Interviewer: The target is an anti-sigma factor antagonist from bacteria: MRIDTQKVGAVTVFEPHGPIIQDDAEVFGGRLDQTLRSSMGRLVLDVSGVPYLDSAGLEILADAAKSLQQTGQSLRLSGANETLRTVFDLTELAGMFDHYQDVNTAVRSFL

The starting design is a 68-residue minibinder: MSEEKKKVLELLSKSKDIFHKRVYRKLSKMSDEEAEEAFRKAIKGAESEEDAEKGNGFYPLALAKSNQ

Computed backbone of the complex, before any changes:
Amino acid sequence: MRIDTQKVGAVTVFEPHGPIIQDDAEVFGGRLDQTLRSSMGRLVLDVSGVPYLDSAGLEILADAAKSLQQTGQSLRLSGANETLRTVFDLTELAGMFDHYQDVNTAVRSFL
Amino acid sequence: MSEEKKKVLELLSKSKDIFHKRVYRKLSKMSDEEAEEAFRKAIKGAESEEDAEKGNGFYPLALAKSNQ
Repeated sequence: MRIDTQKVGAVTVFEPHGPIIQDDAEVFGGRLDQTLRSSMGRLVLDVSGVPYLDSAGLEILADAAKSLQQTGQSLRLSGANETLRTVFDLTELAGMFDHYQDVNTAVRSFL
Repeated sequence: MSEEKKKVLELLSKSKDIFHKRVYRKLSKMSDEEAEEAFRKAIKGAESEEDAEKGNGFYPLALAKSNQ
């Protein structure tokens, strides 16, 4: 699984590519946790390259959102497709994330 | 209720996974038409039948699609 990261000002944009399933979910989770710590929670998770995910991927997202909530922050997602949004609704996770249509809008949410 | 929906609900009802339990509860409260639409959207991200079987956005739904 390929993961791109870049800085946009003080915000880190974290961009996984491909499905977040099975072993790739484990790789994604480790990298996300590391990047959340190094960015002090100033992170945009750009999921525009993620077509779908499994229960392992969902657990990672839920855990990240809960961890950020403990410090008054939120997990900012950009670019979720219809499949991801539907799965978030069905699993009652949609309310745990701040949703944005694109990266630029999500980055601006930190201003 | 479609045969596909019944199969998905049966698989979800036997799972101990918290996300599967939530999906079961949500789909059970929907009309058949609403549930089939939600199911179709949940698997739309798959590019192939293989992707749908691997966990097309949500593992239990992909299993139901594979035709046991």

How does it sit?

Designer: Binder Phe19 rests against target Ser55, Leu58, Glu59, Thr91 and Leu93. Binder Arg22 hydrogen-bonds to the backbone of target Thr91, while basic side chains pair with target Glu82 and Glu92. All structures and binding changes here are computed predictions, not measurements.

Interviewer: I only want substitutions that improve predicted binding. Does H20Y/K26L/G45I qualify?

Designer: It doesn't; predicted binding falls sharply. Binder Lys26 originally lies against target Leu90 and Glu92, and binder Gly45 makes a backbone hydrogen bond to target Thr83. The variant cannot be placed reliably, leaving the cause unclear.

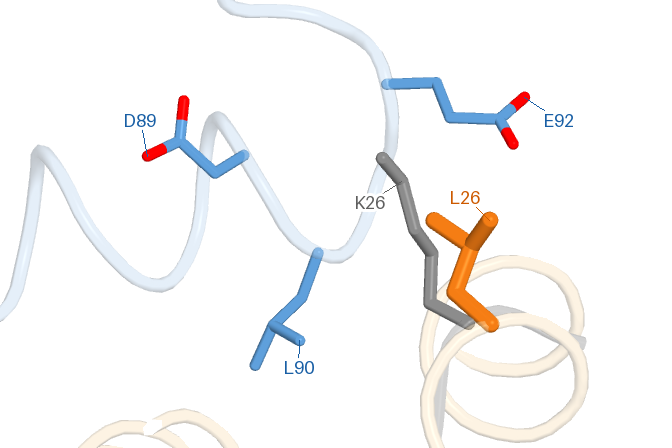
K26L overlaid on the earlier pose, with the old side chain gray, the new orange, and target Asp89, Leu90 and Glu92 blue. The close-ups each come from a single predicted structure, whose polar contacts are dashed; the text follows the consensus of the predictions, so the two can differ.

Interviewer: Does F19L/K44L/G45S cost us anything?

Designer: Yes, much predicted binding is lost. The binder's smaller Leu19 misses target Glu59 and Leu93, and K44L removes a salt bridge to target Glu82. G45S trades the backbone hydrogen bond for packing. Any of these could contribute.

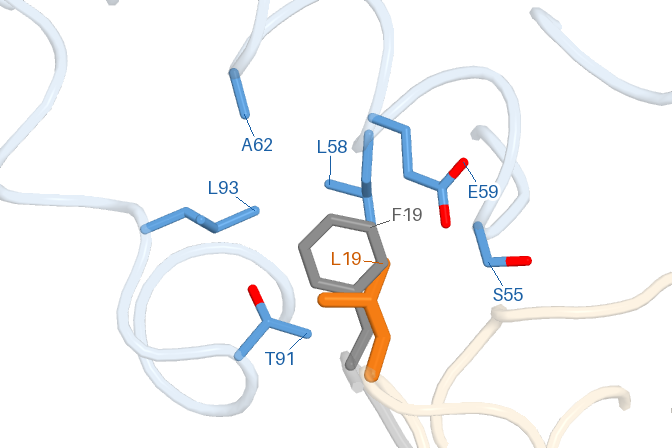
F19L beside target Ser55, Leu58, Glu59, Thr91 and Leu93.

Interviewer: Does A38I/A42V/G57S favor or disfavor binding?

Designer: Neither, by prediction. Binder Ile38 settles against target Thr86 and Leu90, but binder Lys44 loses its salt bridge and Gly45 its hydrogen bond, perhaps offsetting that packing.

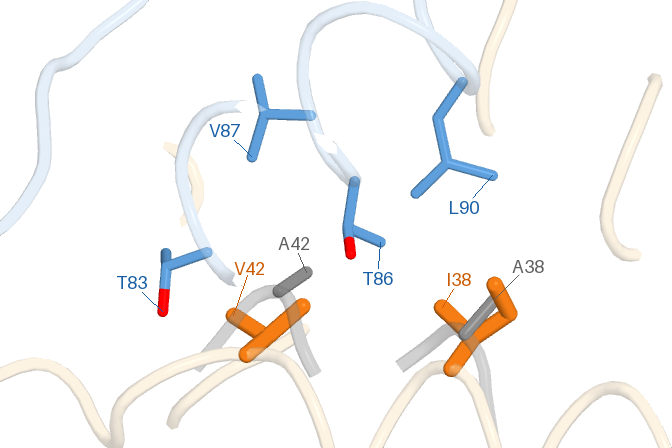
A42V and A38I with target Thr83, Thr86, Val87 and Leu90.

Interviewer: Is V23A/A52K better, worse or a tie?

Designer: Better, as modelled, so it becomes the template, the design we build on. The pose shifts: binder Ala23 forms a backbone-to-backbone hydrogen bond with target Leu90, where valine only packed, and binder Leu27 reaches that leucine too. The smaller side chain may allow a closer approach, though A52K, without lasting contacts, could also contribute.

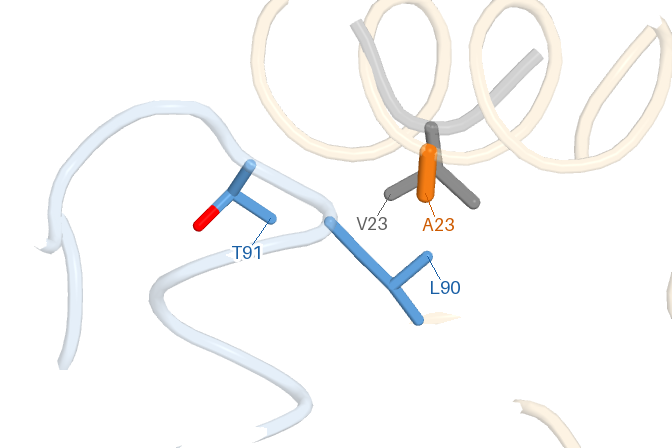
V23A beside target Leu90 and Thr91.

Interviewer: Could D17E/F58R give a tighter hold?

Designer: No, the predicted hold is looser. Binder position 17 keeps its hydrogen bond to target Ser55, and F58R loses only a glancing touch on target Tyr52. The contacts don't explain the decline.

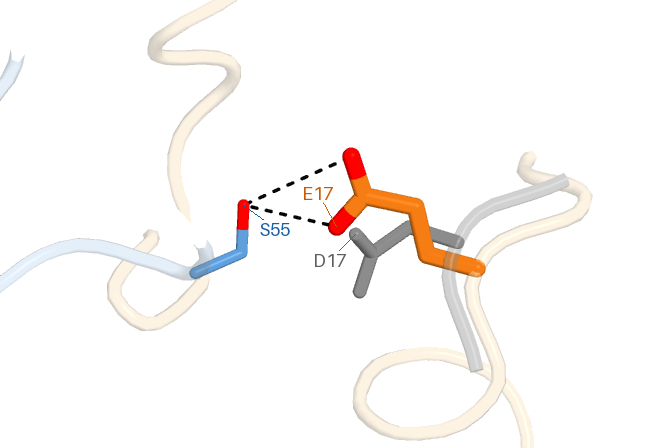
D17E beside target Ser55.

Interviewer: Is F19R/A38Y/K54V likely to make the binder stickier?

Designer: No, it is predicted to be far less sticky, with no dependable pose. Putting a charge where binder Phe19 meets target Leu58 and Leu93 is plausibly costly, but this trial doesn't isolate it.

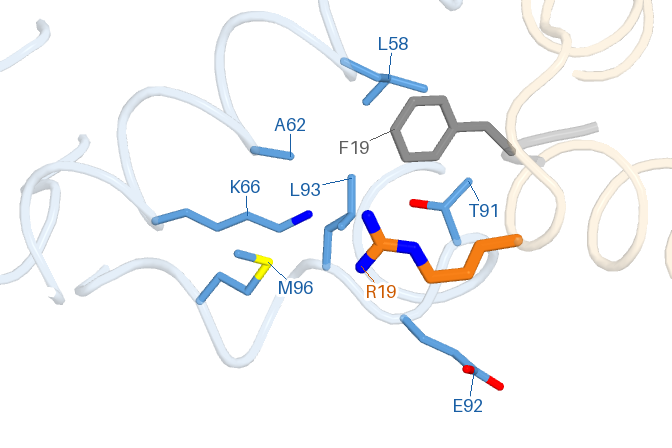
F19R with target Leu58, Thr91, Glu92 and Leu93.

Interviewer: Does K5L/A46P/F58L qualify as an improvement?

Designer: It doesn't; computed binding is flat. Binder Pro46 leans on target Tyr52 just as alanine does, and neither new leucine makes a lasting contact. Binder Lys44 loses its salt bridge, suggesting that pairing is dispensable.

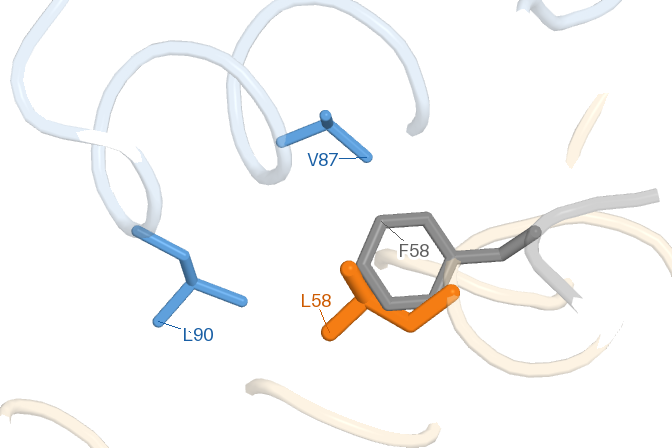
F58L with target Val87 and Leu90.

Interviewer: Is there a cost to R22I/K41Q/G45L?

Designer: Yes, a large predicted one. In the template, binder Arg22 and Lys41 pair with target Glu92 and Glu82, and binder Gly45 bonds to target Thr83. Removing both charges and crowding the glycine's position may explain why no credible pose emerges.

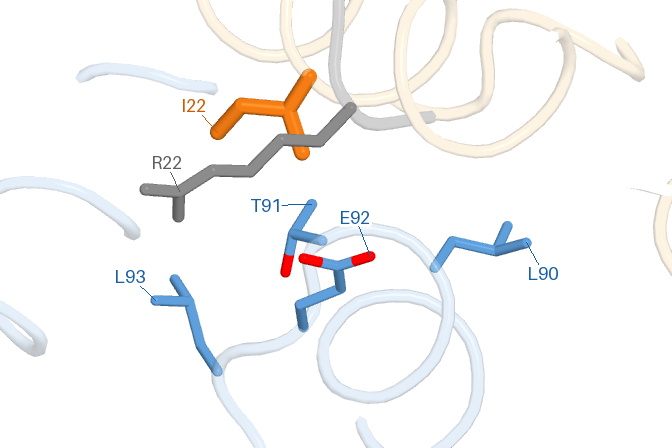
R22I near target Leu90, Thr91, Glu92 and Leu93.

Interviewer: Does R25K/D51Y/F58W help or hinder?

Designer: Neither, in the prediction. R25K drops a salt bridge to target Glu92. D51Y exchanges a hydrogen bond to target Tyr52 for packing against target Gly18, Pro19 and Pro51, which may compensate.

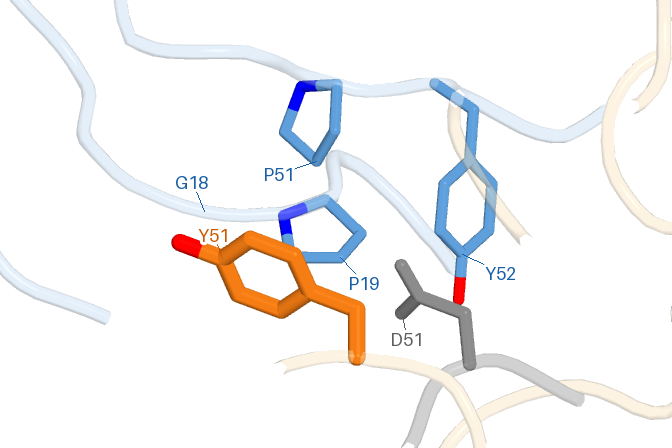
D51Y with target Gly18, Pro19, Pro51 and Tyr52, the old binder overlaid on the new pose.

Interviewer: How would you tag F19S/D51N/L61A: better, worse or tie?

Designer: Far worse, as computed, and its placement is uncertain. Binder Phe19 and Leu61 both cover target Ser55 and Leu58 in the template, so shrinking them probably strips away hydrophobic packing.

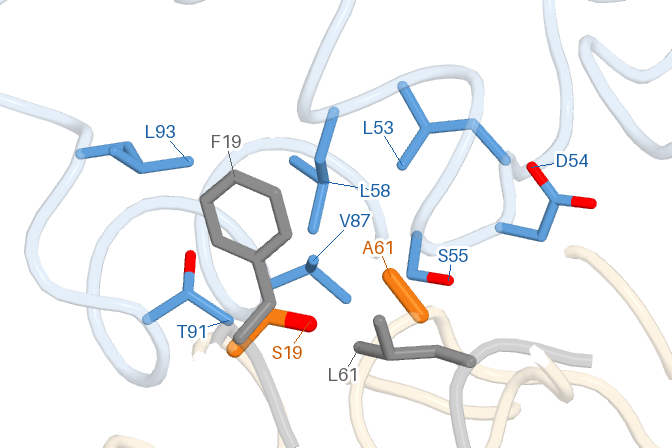
F19S and L61A with target Asp54, Ser55, Leu58, Thr91 and Leu93.

Interviewer: Could R22H/A42H/I43Q tighten the grip?

Designer: No, the expected grip is much looser, with no trustworthy pose. Histidine is shorter than arginine and mostly neutral, so it may not reproduce binder Arg22's bonds to target Thr91 and Glu92. The other two positions only graze the target in the template, but could still matter.

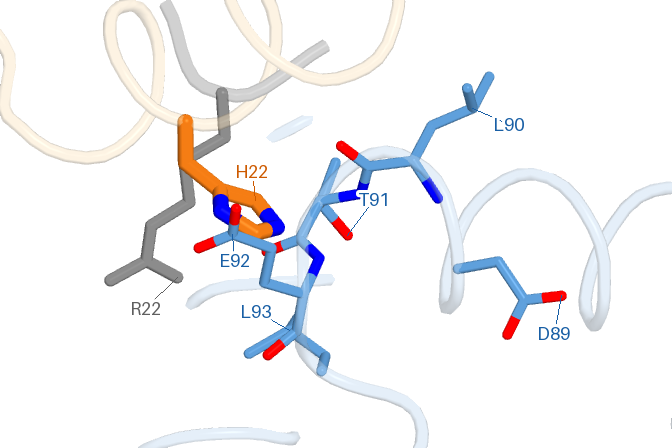
R22H overlaid on the earlier pose, near target Thr91 and Glu92.

Interviewer: Would K5L/H20D/G57F be stickier?

Designer: Yes, it is predicted to be stickier and becomes the template. Binder His20's faint touch on target Ser55 disappears, and none of the new residues holds a target contact, so the interface offers no clear explanation.

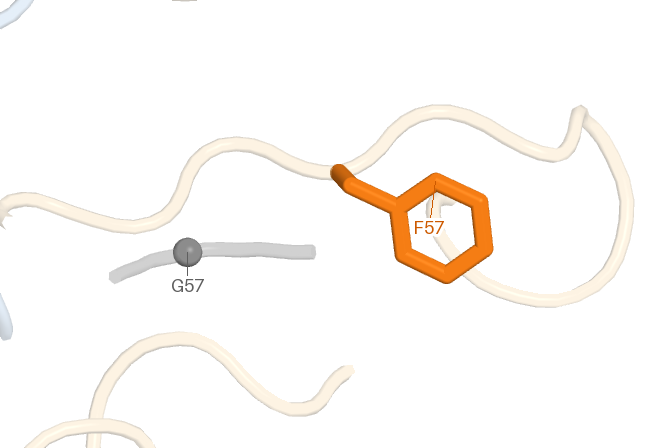
G57F, the old binder overlaid on the new pose, with no target residue close enough to draw.

Interviewer: Does F58L/A64G/S66A count as a gain?

Designer: It doesn't; predicted binding stays level. Binder Phe58 only brushes target Tyr52, its replacement makes no lasting contact, and binder positions 64 and 66 stay off the interface.

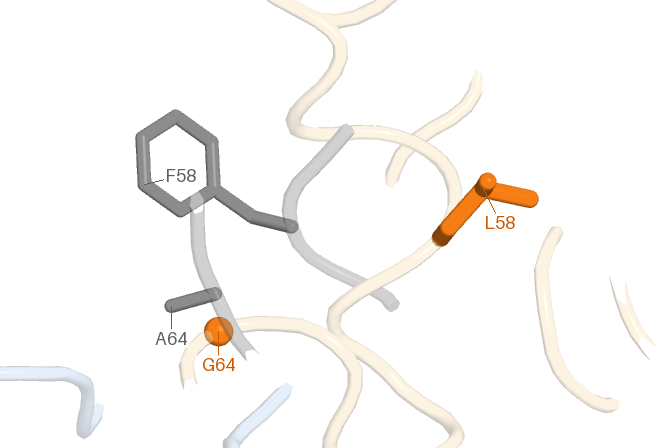
F58L and A64G, the old binder overlaid on the new pose, with no target residue nearby.

Interviewer: Do we give up anything with F19W/R22N?

Designer: Yes, modelled binding drops. Binder Trp19 keeps phenylalanine's partners, reaches target Ala62 and hydrogen-bonds to target Glu59. Binder Asn22 keeps the bond to target Thr91 but loses the salt bridge to target Glu92. The missing charge or the bulkier ring may outweigh the added contacts.

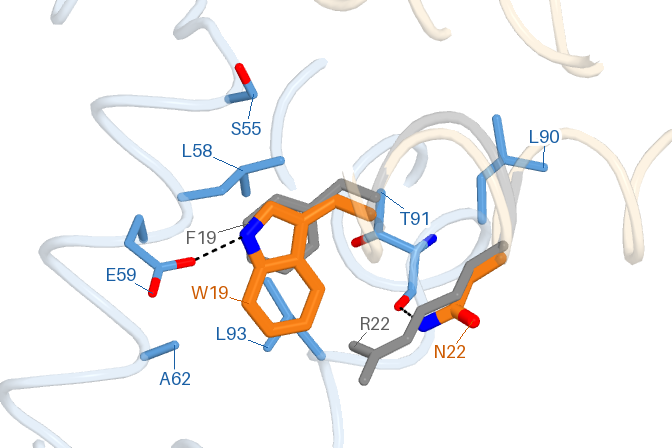
F19W and R22N with target Leu58, Glu59, Ala62 and Thr91.

Interviewer: Is F58L/Y59N/L61E favorable or unfavorable?

Designer: Favorable, by prediction, and it becomes the template. Old and new residues alike scarcely meet the target, but the pose shifts. Binder Lys54 now engages target Ile21 and Gln22, and binder Asn56 meets target Tyr52. In this pose binder Phe57 lies against target Leu58, Val87 and Thr91, its backbone bonded to that of target Leu53. The benefit seems indirect.

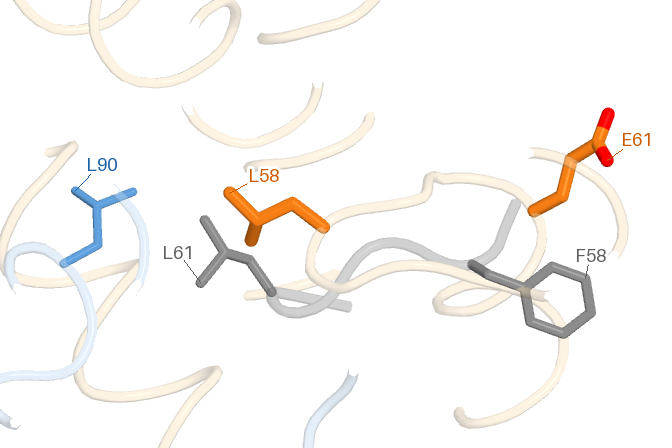
L61E and F58L with target Leu90, the old binder overlaid on the new pose.

Interviewer: Better, worse or tie for R22H/D51I/F57N?

Designer: Far worse in the prediction, with no reliable placement. It removes binder Arg22's charge, Asp51's hydrogen-bonding group for target Tyr52, and binder Phe57's ring. Their separate costs can't be told apart.

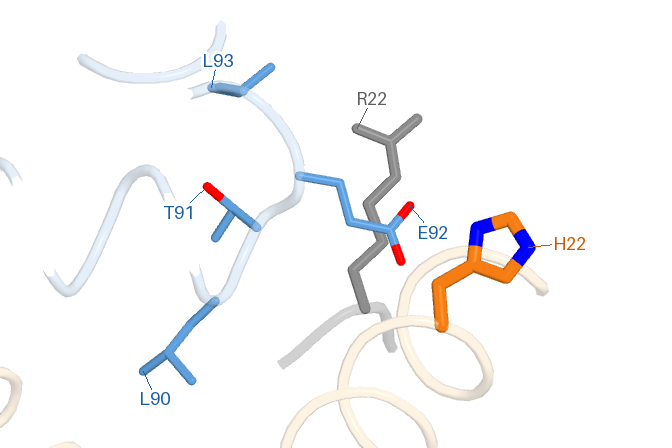
R22H overlaid on the earlier pose, beside target Leu90, Thr91, Glu92 and Leu93.

Interviewer: Could A23I/A38I hold the target more tightly?

Designer: No, the modelled hold loosens. Both isoleucines touch target Leu90, but binder position 23 loses its backbone bond to that residue, and binder Phe57 its bond to target Leu53. Since A38I also appears in an earlier tie, bulk at binder position 23 is the likelier cause.

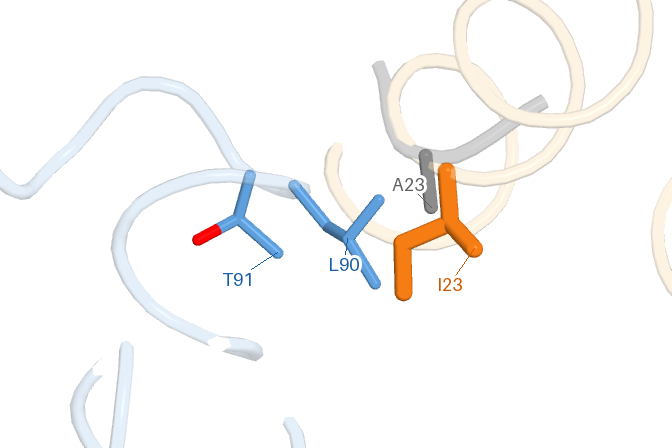
A23I beside target Leu90 and Thr91.

Interviewer: Is R22E/A23L/D51A likely to be stickier?

Designer: No, it is expected to be far less sticky. Binder Glu22 sits near target Glu92, probably repelling it. A23L loses the backbone bond to target Leu90, and D51A the hydrogen bond to target Tyr52. Binder Lys41's salt bridge and Phe57's backbone bond also disappear.

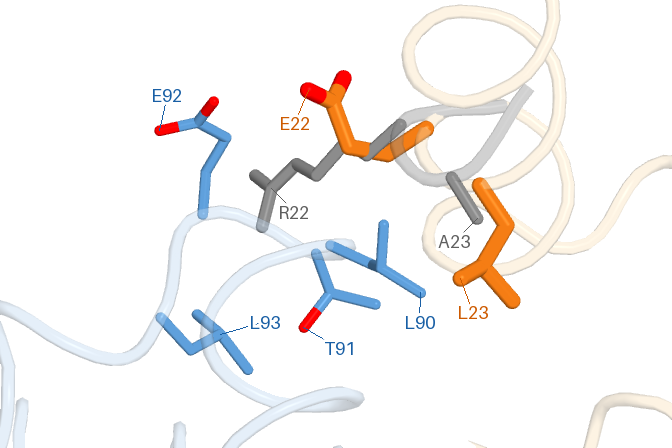
R22E and A23L with target Leu90, Thr91, Glu92 and Leu93.

Interviewer: Which design comes out best overall?

Designer: The one carrying V23A/A52K, K5L/H20D/G57F and F58L/Y59N/L61E. It is predicted to bind far better than the start, with a confidently modelled interface: MSEELKKVLELLSKSKDIFDKRAYRKLSKMSDEEAEEAFRKAIKGAESEEDKEKGNFLNPEALAKSNQ

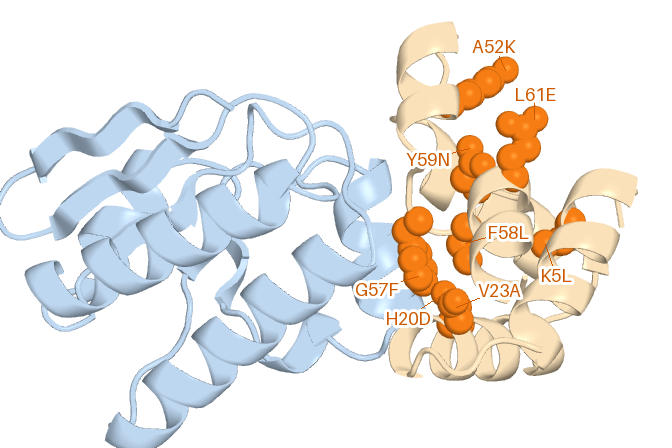
The final complex, with the target pale blue, the binder pale orange and side chains that differ from the start as orange spheres.

Interviewer: What does this target want from a binder?

Designer: The predictions favor phenylalanines at binder positions 19 and 57, covering the largely hydrophobic patch around target Leu58. They favor positive charges alongside, binder Arg22 for target Glu92 and binder Lys41 for target Glu82. Where backbone bonds form, small residues seem best: binder Ala23 against target Leu90, and binder Gly45 against target Thr83. The salt bridges from binder Arg25 and Lys44 look more expendable.

Because every trial combines substitutions, these preferences are inferences. On the binder, the predictions argue against replacing Phe19, removing or reversing the charge at position 22, and adding bulk at positions 23 or 45.